# Nanobody side chains against a DUF4488 domain protein, swap by swap

The target is a DUF4488 domain-containing protein from Pseudoalteromonas.

Target sequence: MKCLVVSLLAFSSFSMANPLLGSWEFVEGKYAVDGGFVTAKAPELTSVKLITGTHFNYITQKNGEFHYAGGGKYVLTNQQFVETFSYGNIPSLLGKTMAFDYKIDGNLWHHSLTENGKLIEAEVWRKIK

Starting nanobody: QVQLQESGGGLVQPGGSLRLSCAASGTDISMDRMGWYRQAPGKERELVASIYLFDLTKYAESVEGRFTISRDNVKNTLYLQMNSLKPEDTAMYYCRDQDTDSWGQGTQVTVSS

In silico complex, binder last:
Amino acid sequence: MKCLVVSLLAFSSFSMANPLLGSWEFVEGKYAVDGGFVTAKAPELTSVKLITGTHFNYITQKNGEFHYAGGGKYVLTNQQFVETFSYGNIPSLLGKTMAFDYKIDGNLWHHSLTENGKLIEAEVWRKIK
Amino acid sequence: QVQLQESGGGLVQPGGSLRLSCAASGTDISMDRMGWYRQAPGKERELVASIYLFDLTKYAESVEGRFTISRDNVKNTLYLQMNSLKPEDTAMYYCRDQDTDSWGQGTQVTVSS
Repeated sequence: MKCLVVSLLAFSSFSMANPLLGSWEFVEGKYAVDGGFVTAKAPELTSVKLITGTHFNYITQKNGEFHYAGGGKYVLTNQQFVETFSYGNIPSLLGKTMAFDYKIDGNLWHHSLTENGKLIEAEVWRKIK
Repeated sequence: QVQLQESGGGLVQPGGSLRLSCAASGTDISMDRMGWYRQAPGKERELVASIYLFDLTKYAESVEGRFTISRDNVKNTLYLQMNSLKPEDTAMYYCRDQDTDSWGQGTQVTVSS
């Protein structure tokens, strides 16, 4: 009897853990504008963010009405979640790439953008089972 | 080249209304941080209202409840609905796109006392 080691599946399981995989619900957001910040909070603004191994997608409602949907591909590094928009209902986003800092704290995903040391936007998402 | 062009200013009696428009070209304002500013003679330019993602808005305390900022992403146009106007609202009103660091030329609003 010959022992043949089949390694066809060896590469699929050694990938770095992706802590963002799955479904997330919007908790709150803070966005810089002239004169300070504007804020959004569930349930006035609700959103689900769906993260697969290759794609991000979100669907957002304001006061129960559809407002925004979009998605594309992403690259995850140790420090950043880098989105490139490929589809959605805002044509000016198509082809844009945005690099966000992220931090996972338990079931919370902290998602932020800083420019020149100043906060531009910060969001909190909660994992959905 | 980004251009912002305000219109809709004029002379109005106290208690009246005006709607300002800011037509944008050279950029799509739908995802931009947009705002209205005003400057009265002898005063510094001050923020009146801001709008951003999800039509989230912020207002100066002096205009909250009377003014409404909005935008039409199809027409690429920012609006300021000004109701219950007071003499203190007399100023040159400016449109700003914070993301492109662009300003309009201004439109005069005069509220006669």

Every structure and every binding result below was computed by a model; nothing was measured at the bench.

## CDR1 and the D34 loop

The first design carried one swap, D32L, in CDR1, the first of the nanobody's three binding loops. (Numbering simply runs along each chain, not by an antibody scheme.) In the starting design, D32 had no steady contact with the target. Predicted outcome for D32L: a gain of affinity. L32 made no steady contact either, so the contacts don't explain the gain. L32 was carried forward, and this became the working design.

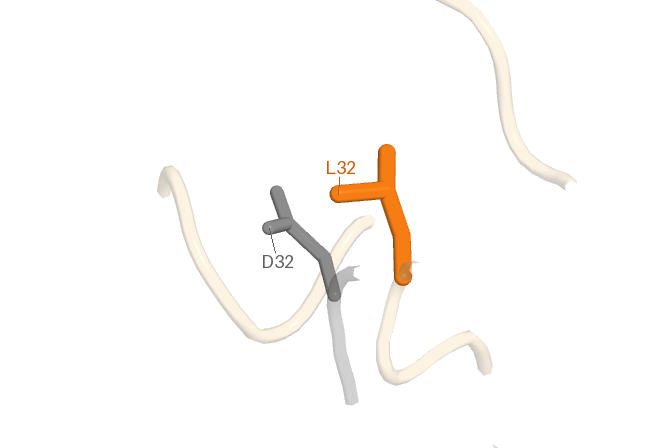
Close-up of D32L, with the old side chain in gray and the new one in orange; no target residue (these are blue in the close-ups) is near enough to be drawn. Here and below, any dashes link polar atoms that lie close in one sampled model; some don't hold up in repeat predictions, and the text doesn't count them.

Next came M31F/K58R/R96I, one swap in each binding loop. M31 in CDR1 packed against target Y68, I90 and L93. K58 in CDR2 lay against target G35 and G36, and R96 in CDR3 held a salt bridge with target D34. The triple variant was predicted to bind more strongly than the working design. F31 now packed on I90 alone, and I96 made only light contact with D34. The R58 side chain, however, hydrogen-bonded to the backbone of G35 and F37 while still covering both glycines. Those new hydrogen bonds may have outweighed the lost salt bridge, but the three swaps weren't separated. All three were carried forward.

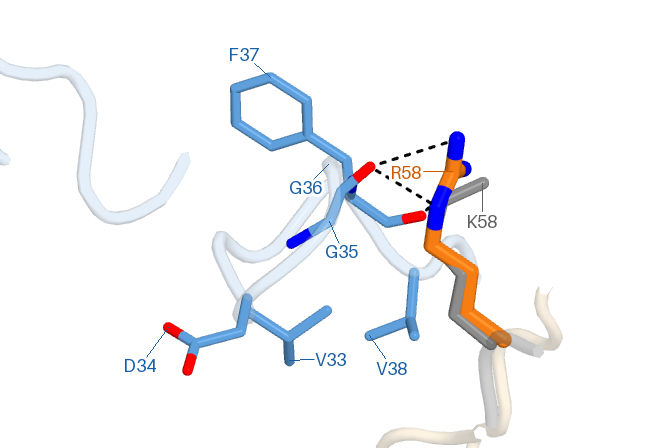
Close-up of K58R beside target residues V33, D34, G35, G36, F37 and V38.

## The CDR2 face

Y52W/L56S/I96L was tried on that new working design. Y52 packed on target Y31, V33 and V38; L56 sat against target Y31, V38, T39 and A40; I96 grazed D34. With these swaps introduced, binding was predicted to be severely weakened. The model couldn't settle on a reliable placement, so there are no new contacts to read. Serine is smaller and more polar than leucine, a plausible problem beside Y31 and V38, though any of the three could have contributed. The working design stayed as it was.

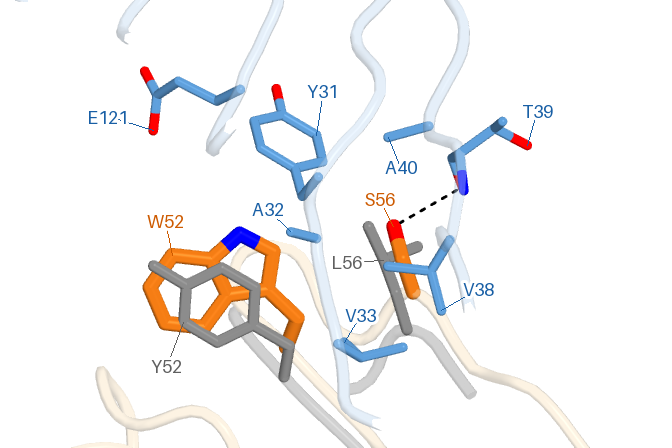
Close-up of Y52W and L56S near target residues Y31, V33, V38, T39 and A40.

S50K/L56Y/R58T also fell within CDR2. S50 packed on target V33 and its side chain hydrogen-bonded to the backbone of D34. L56 had the Y31, V38, T39 and A40 contacts, and R58 had its hydrogen bonds to the G35 and F37 backbone. Predicted outcome for S50K/L56Y/R58T: a large loss of affinity. No dependable pose came out. Threonine is too short to replace all that arginine reached, which may be part of it, but the swaps can't be told apart here. None was kept.

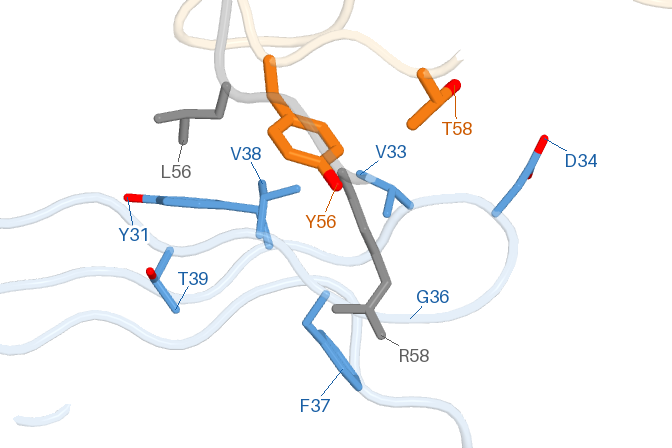
Close-up of L56Y and R58T near target residues Y31, V33, G36, F37, V38 and T39.

F54Y/D55E/R58Y moved toward the CDR2 tip. F54 packed on target Y31, L45, T60 and Y68, and its backbone hydrogen-bonded to K62. D55 touched K62 lightly, and R58 held the glycine stretch as before. This variant was predicted to keep about the same strength as the working design. Y54 kept the K62 backbone bond and packed on L45, T60 and H67. E55 lightly touched K62 and H67. Y58 packed on V33, G35 and G36, with a side-chain hydrogen bond to the G35 backbone. Much of the old contact set survived, which probably explains the small net effect. The working design was left unchanged.

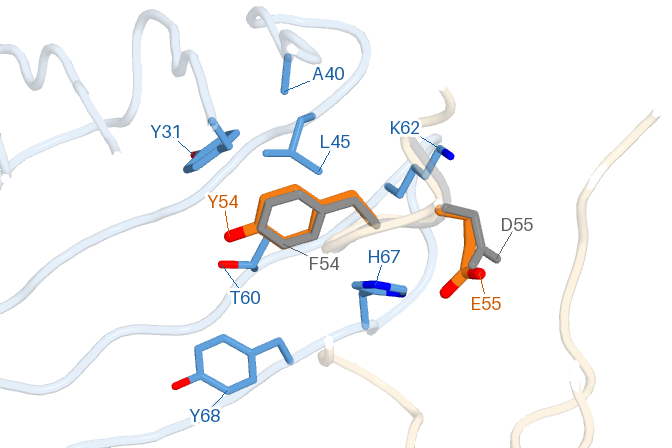
Close-up of F54Y and D55E near target residues Y31, L45, T60, K62, H67 and Y68.

R58W was a lone swap. R58 hydrogen-bonded through its side chain to the backbone of target G35 and F37, and packed on G35 and G36. When R58W was introduced, binding was predicted to be much weaker. W58 packed on G35 only, with no hydrogen bond. The likely reason is that tryptophan's bulk suits this spot poorly. R58 stayed.

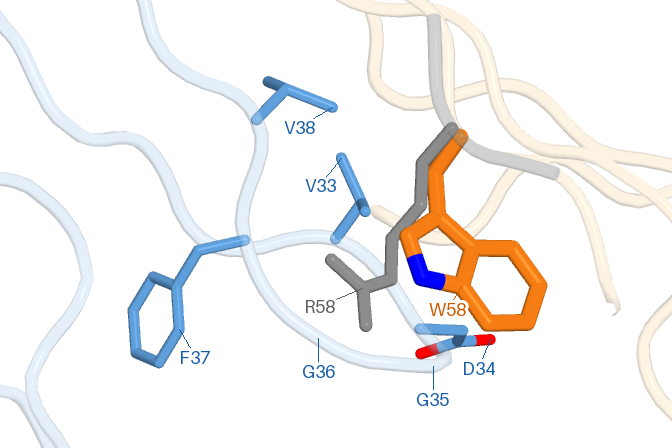
Close-up of R58W near target residues V33, D34, G35, G36, F37 and V38.

Y52A/R58K/Q98N spanned CDR2 and CDR3. Y52 packed on target Y31, V33 and V38; R58 had its glycine-stretch contacts; Q98 packed on D34, with a side-chain hydrogen bond to the D34 backbone. Predicted outcome for Y52A/R58K/Q98N: a large loss of affinity. A52 only grazed V33 and V38, K58 packed on V33, and N98 hydrogen-bonded to D34. Nearby, R33 lost its contacts with A32 and V33, and S50 lost its bond to the D34 backbone. Alanine's small size may have left a gap where the tyrosine ring had been, though the result belongs to all three swaps. The working design carried on.

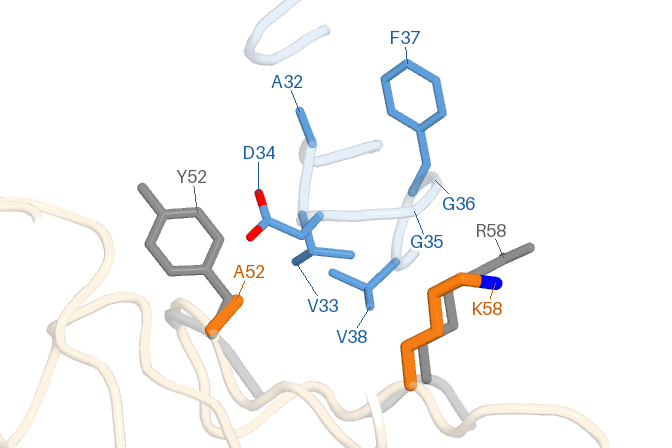
Close-up of R58K and Y52A near target residues V33, D34, G35, G36, F37 and V38.

## R33 and its surroundings

F31W/R33L/R58N changed two CDR1 positions and one in CDR2. F31 packed on target I90. R33 packed on V33, with a side-chain hydrogen bond to the A32 backbone, and R58 had its bonds to G35 and F37. This variant was predicted to bind far more weakly than the working design. The model gave no trustworthy placement. Leucine can't hydrogen-bond through its side chain, so losing the A32 bond is one candidate cause among three swaps. None was carried forward.

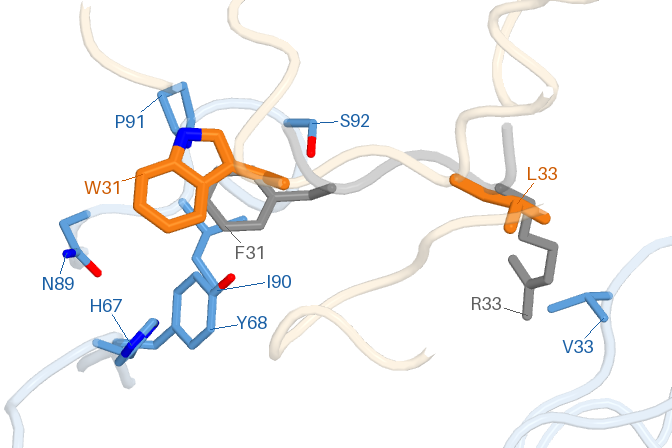
Close-up of F31W and R33L near target residues V33, Y68, N89, I90, P91 and S92.

T57A/R58L/I96R came next. T57 barely met target V38, R58 bonded to the G35 and F37 backbone, and I96 grazed D34. With these swaps in place, predicted binding was essentially unchanged. A57 still just met V38. L58 packed on V33, G35, G36, F37 and V38, and R96 formed a salt bridge with D34, while framework residue L47 lost its packing on D34. The regained charge pairing may have offset the hydrogen bonds lost at 58. The working design kept T57, R58 and I96.

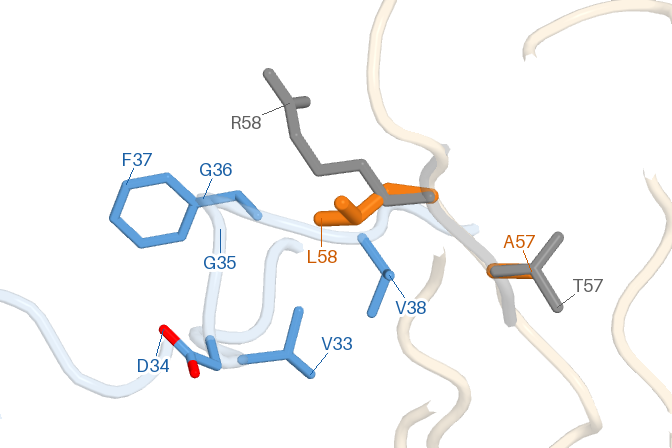
Close-up of R58L and T57A near target residues V33, D34, G35, G36, F37 and V38.

R33L was then made alone, replacing the side chain that bonded to the A32 backbone and packed on target V33. Predicted outcome for R33L: a large loss of affinity. L33 still packed on V33, but the hydrogen bond was gone. S50 also lost its bond to the D34 backbone, Y52 its packing on V33, and R58 its packing on G35. Since the greasy contact survived, the loss probably reflects arginine's polar role. R33 was retained.

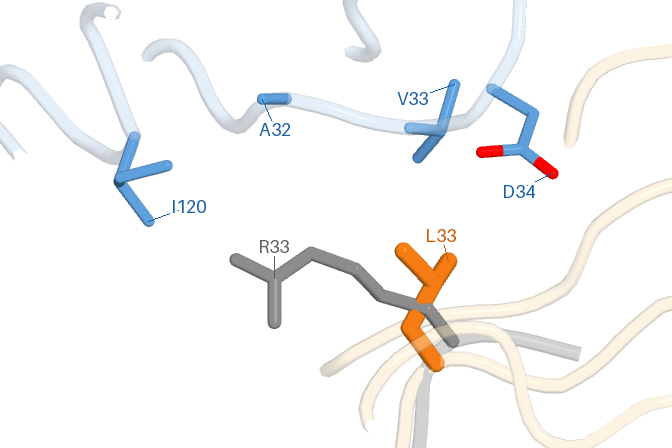
Close-up of R33L near target residues A32, V33, D34 and I120.

F31S/R33T/L53I replaced F31, which packed on target I90; R33, with its A32 and V33 contacts; and L53, which lightly touched Y68. The variant was predicted to be far weaker than the working design. No believable pose emerged. Threonine is shorter than arginine and uncharged, so it may not have covered the same ground, but F31S and L53I were changed too. All three were dropped.

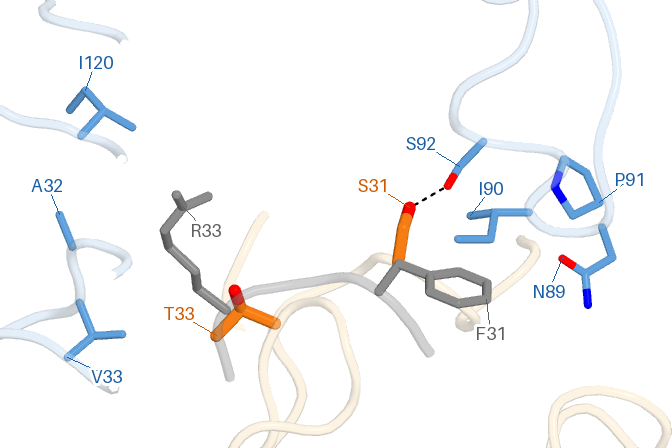
Close-up of F31S and R33T near target residues A32, V33, N89, I90, P91 and S92.

## The L56 patch

F31V/R33F/L56M touched the I90 contact of F31, the A32 and V33 contacts of R33, and the packing of L56 on target Y31, V38, T39 and A40. Introducing them was predicted to weaken binding severely. The placement was unreliable. Phenylalanine can't replace arginine's hydrogen bond, a likely contributor, whereas the effect of L56M can't be read from this mix. The working design stood.

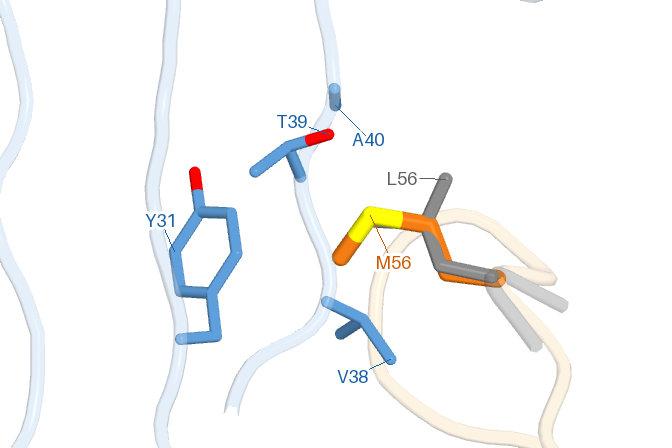
Close-up of L56M near target residues Y31, V38, T39 and A40.

L56F tested that leucine by itself, against the same four target residues. Predicted outcome for L56F: a large loss of affinity. The model found no stable arrangement to inspect. Both side chains are greasy, so the larger aromatic ring may simply be too big here. L56 stayed.

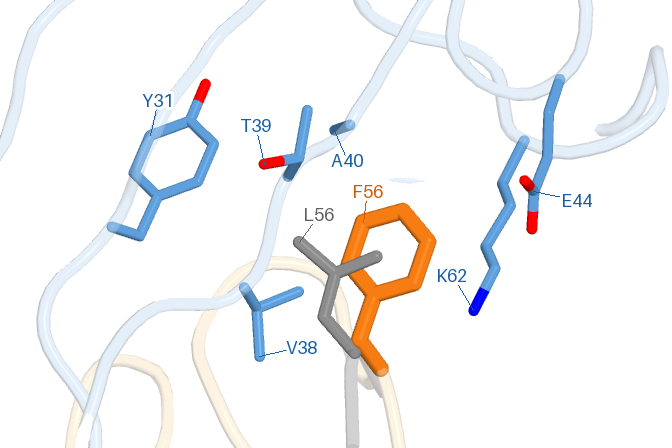
Close-up of L56F near target residues Y31, V38, T39, A40, E44 and K62.

R33F/S50F/L56I altered R33, S50 (packed on target V33 and bonded to the D34 backbone) and L56. This variant was predicted to be much weaker than the working design. Again, no pose could be relied on. S50F and R33F both put a greasy ring where a polar side chain had hydrogen-bonded, which may have hurt; L56I can't be judged separately. None was kept.

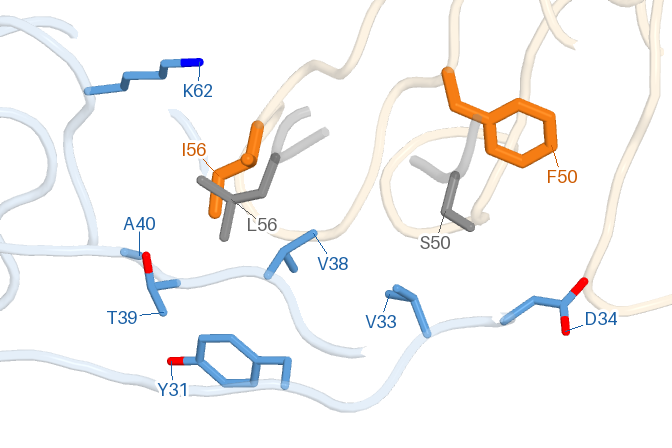
Close-up of L56I and S50F near target residues Y31, V33, D34, V38, T39 and A40.

F31Y/L56Y/R58T replaced the I90 contact of F31, the four-residue packing of L56, and the hydrogen bonds of R58 to the G35 and F37 backbone. With them, binding was predicted to drop sharply. The complex couldn't be placed with any confidence. Tyrosine is bulkier and more polar than leucine, which may count against it at 56, though the swaps arrived together. The working design remained.

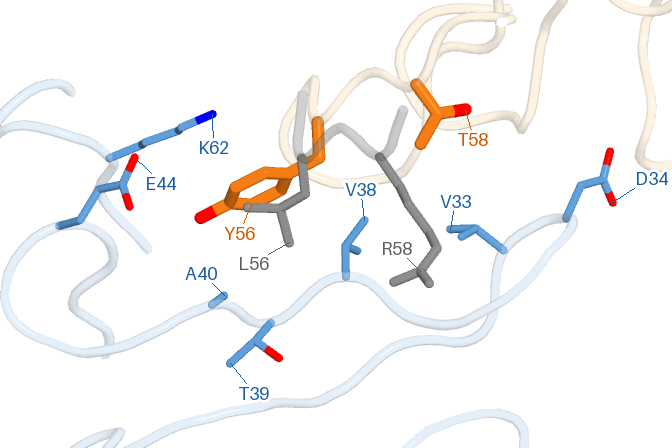
Close-up of L56Y and R58T near target residues V33, D34, V38, T39, A40 and K62.

## The CDR2 tip and the S92 edge

L53G/F54W/I96R combined two neighbors at the CDR2 tip with one CDR3 position. L53 lightly touched target Y68. F54 packed on Y31, L45, T60 and Y68, with a backbone hydrogen bond to K62, and I96 grazed D34. Predicted outcome for L53G/F54W/I96R: a gain of affinity. G53 made no steady contact, W54 packed on H67 and Y68, and R96 formed a salt bridge with D34. In CDR1, D28 now packed on P91 and S92, and the S30 backbone hydrogen-bonded to S92. The opposite charges of R96 and D34 probably helped, but the gain can't be assigned to one swap. All three went into the new working design.

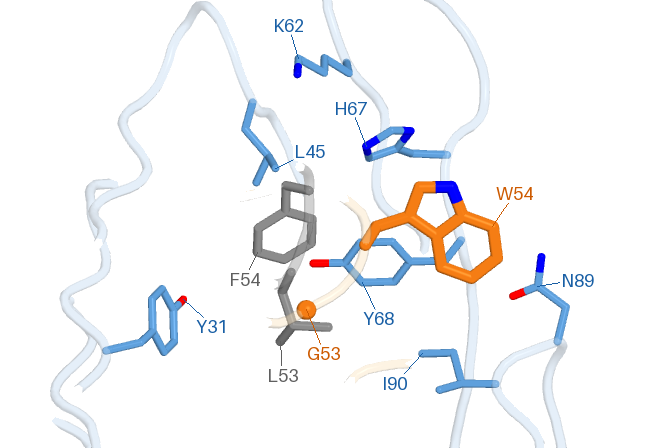
Close-up of F54W and L53G near target residues Y31, L45, K62, H67, Y68 and I90.

S30R/R33H/L56F was built on that version. S30 hydrogen-bonded to target S92 through both its backbone and side chain, the R33 side chain bonded to the backbone of A32 and I120, and L56 held its usual four neighbors. The variant was predicted to be far weaker than the working design. No usable pose was returned. L56F had been enough to cause a large predicted loss alone, so it may account for this one; S30R and R33H remain unresolved. None was carried forward.

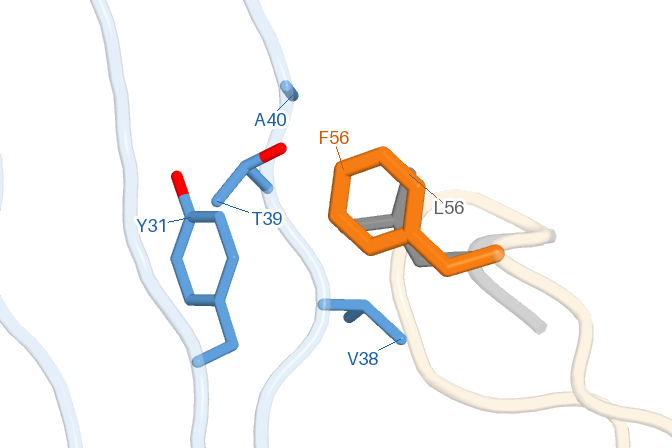
Close-up of L56F near target residues Y31, V38, T39 and A40.

The overall best was therefore the L53G/F54W/I96R design, which also carried D32L, M31F and K58R. It was predicted to bind far better than the starting nanobody.

Final sequence: QVQLQESGGGLVQPGGSLRLSCAASGTDISFLRMGWYRQAPGKERELVASIYGWDLTRYAESVEGRFTISRDNVKNTLYLQMNSLKPEDTAMYYCRDQDTDSWGQGTQVTVSS

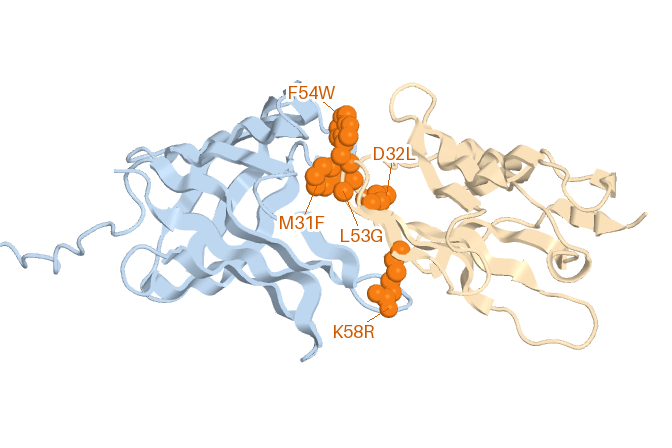
The whole final complex, with the target in pale blue, the binder in pale orange, and the side chains that differ from the start shown as orange spheres.

## What this target wants from a binder

The predictions favor keeping arginine at binder position 33, where its side chain can hydrogen-bond to the target backbone around A32. Leucine alone was costly there, and threonine, phenylalanine and histidine appeared only in failed combinations. They also favor leucine at 56, against target Y31, V38, T39 and A40. Phenylalanine failed alone; serine, tyrosine, methionine and isoleucine failed in company, so the case against those is weaker.

Position 58 looks more forgiving. Arginine is a good choice for the G35 to F37 stretch, and tyrosine and leucine held up within mixed designs, but tryptophan is best avoided. Near target D34, an arginine at 96 offers a sensible charge pairing, although isoleucine was tolerated. Keeping Y52 and S50 is the cautious choice, since their replacements were only tested in groups that did badly.

At the edges, an aromatic residue at 54 suits target H67 and Y68, and a small polar S30 suits S92. Both preferences are tentative, as is F31 against I90, because none of these positions was tested alone.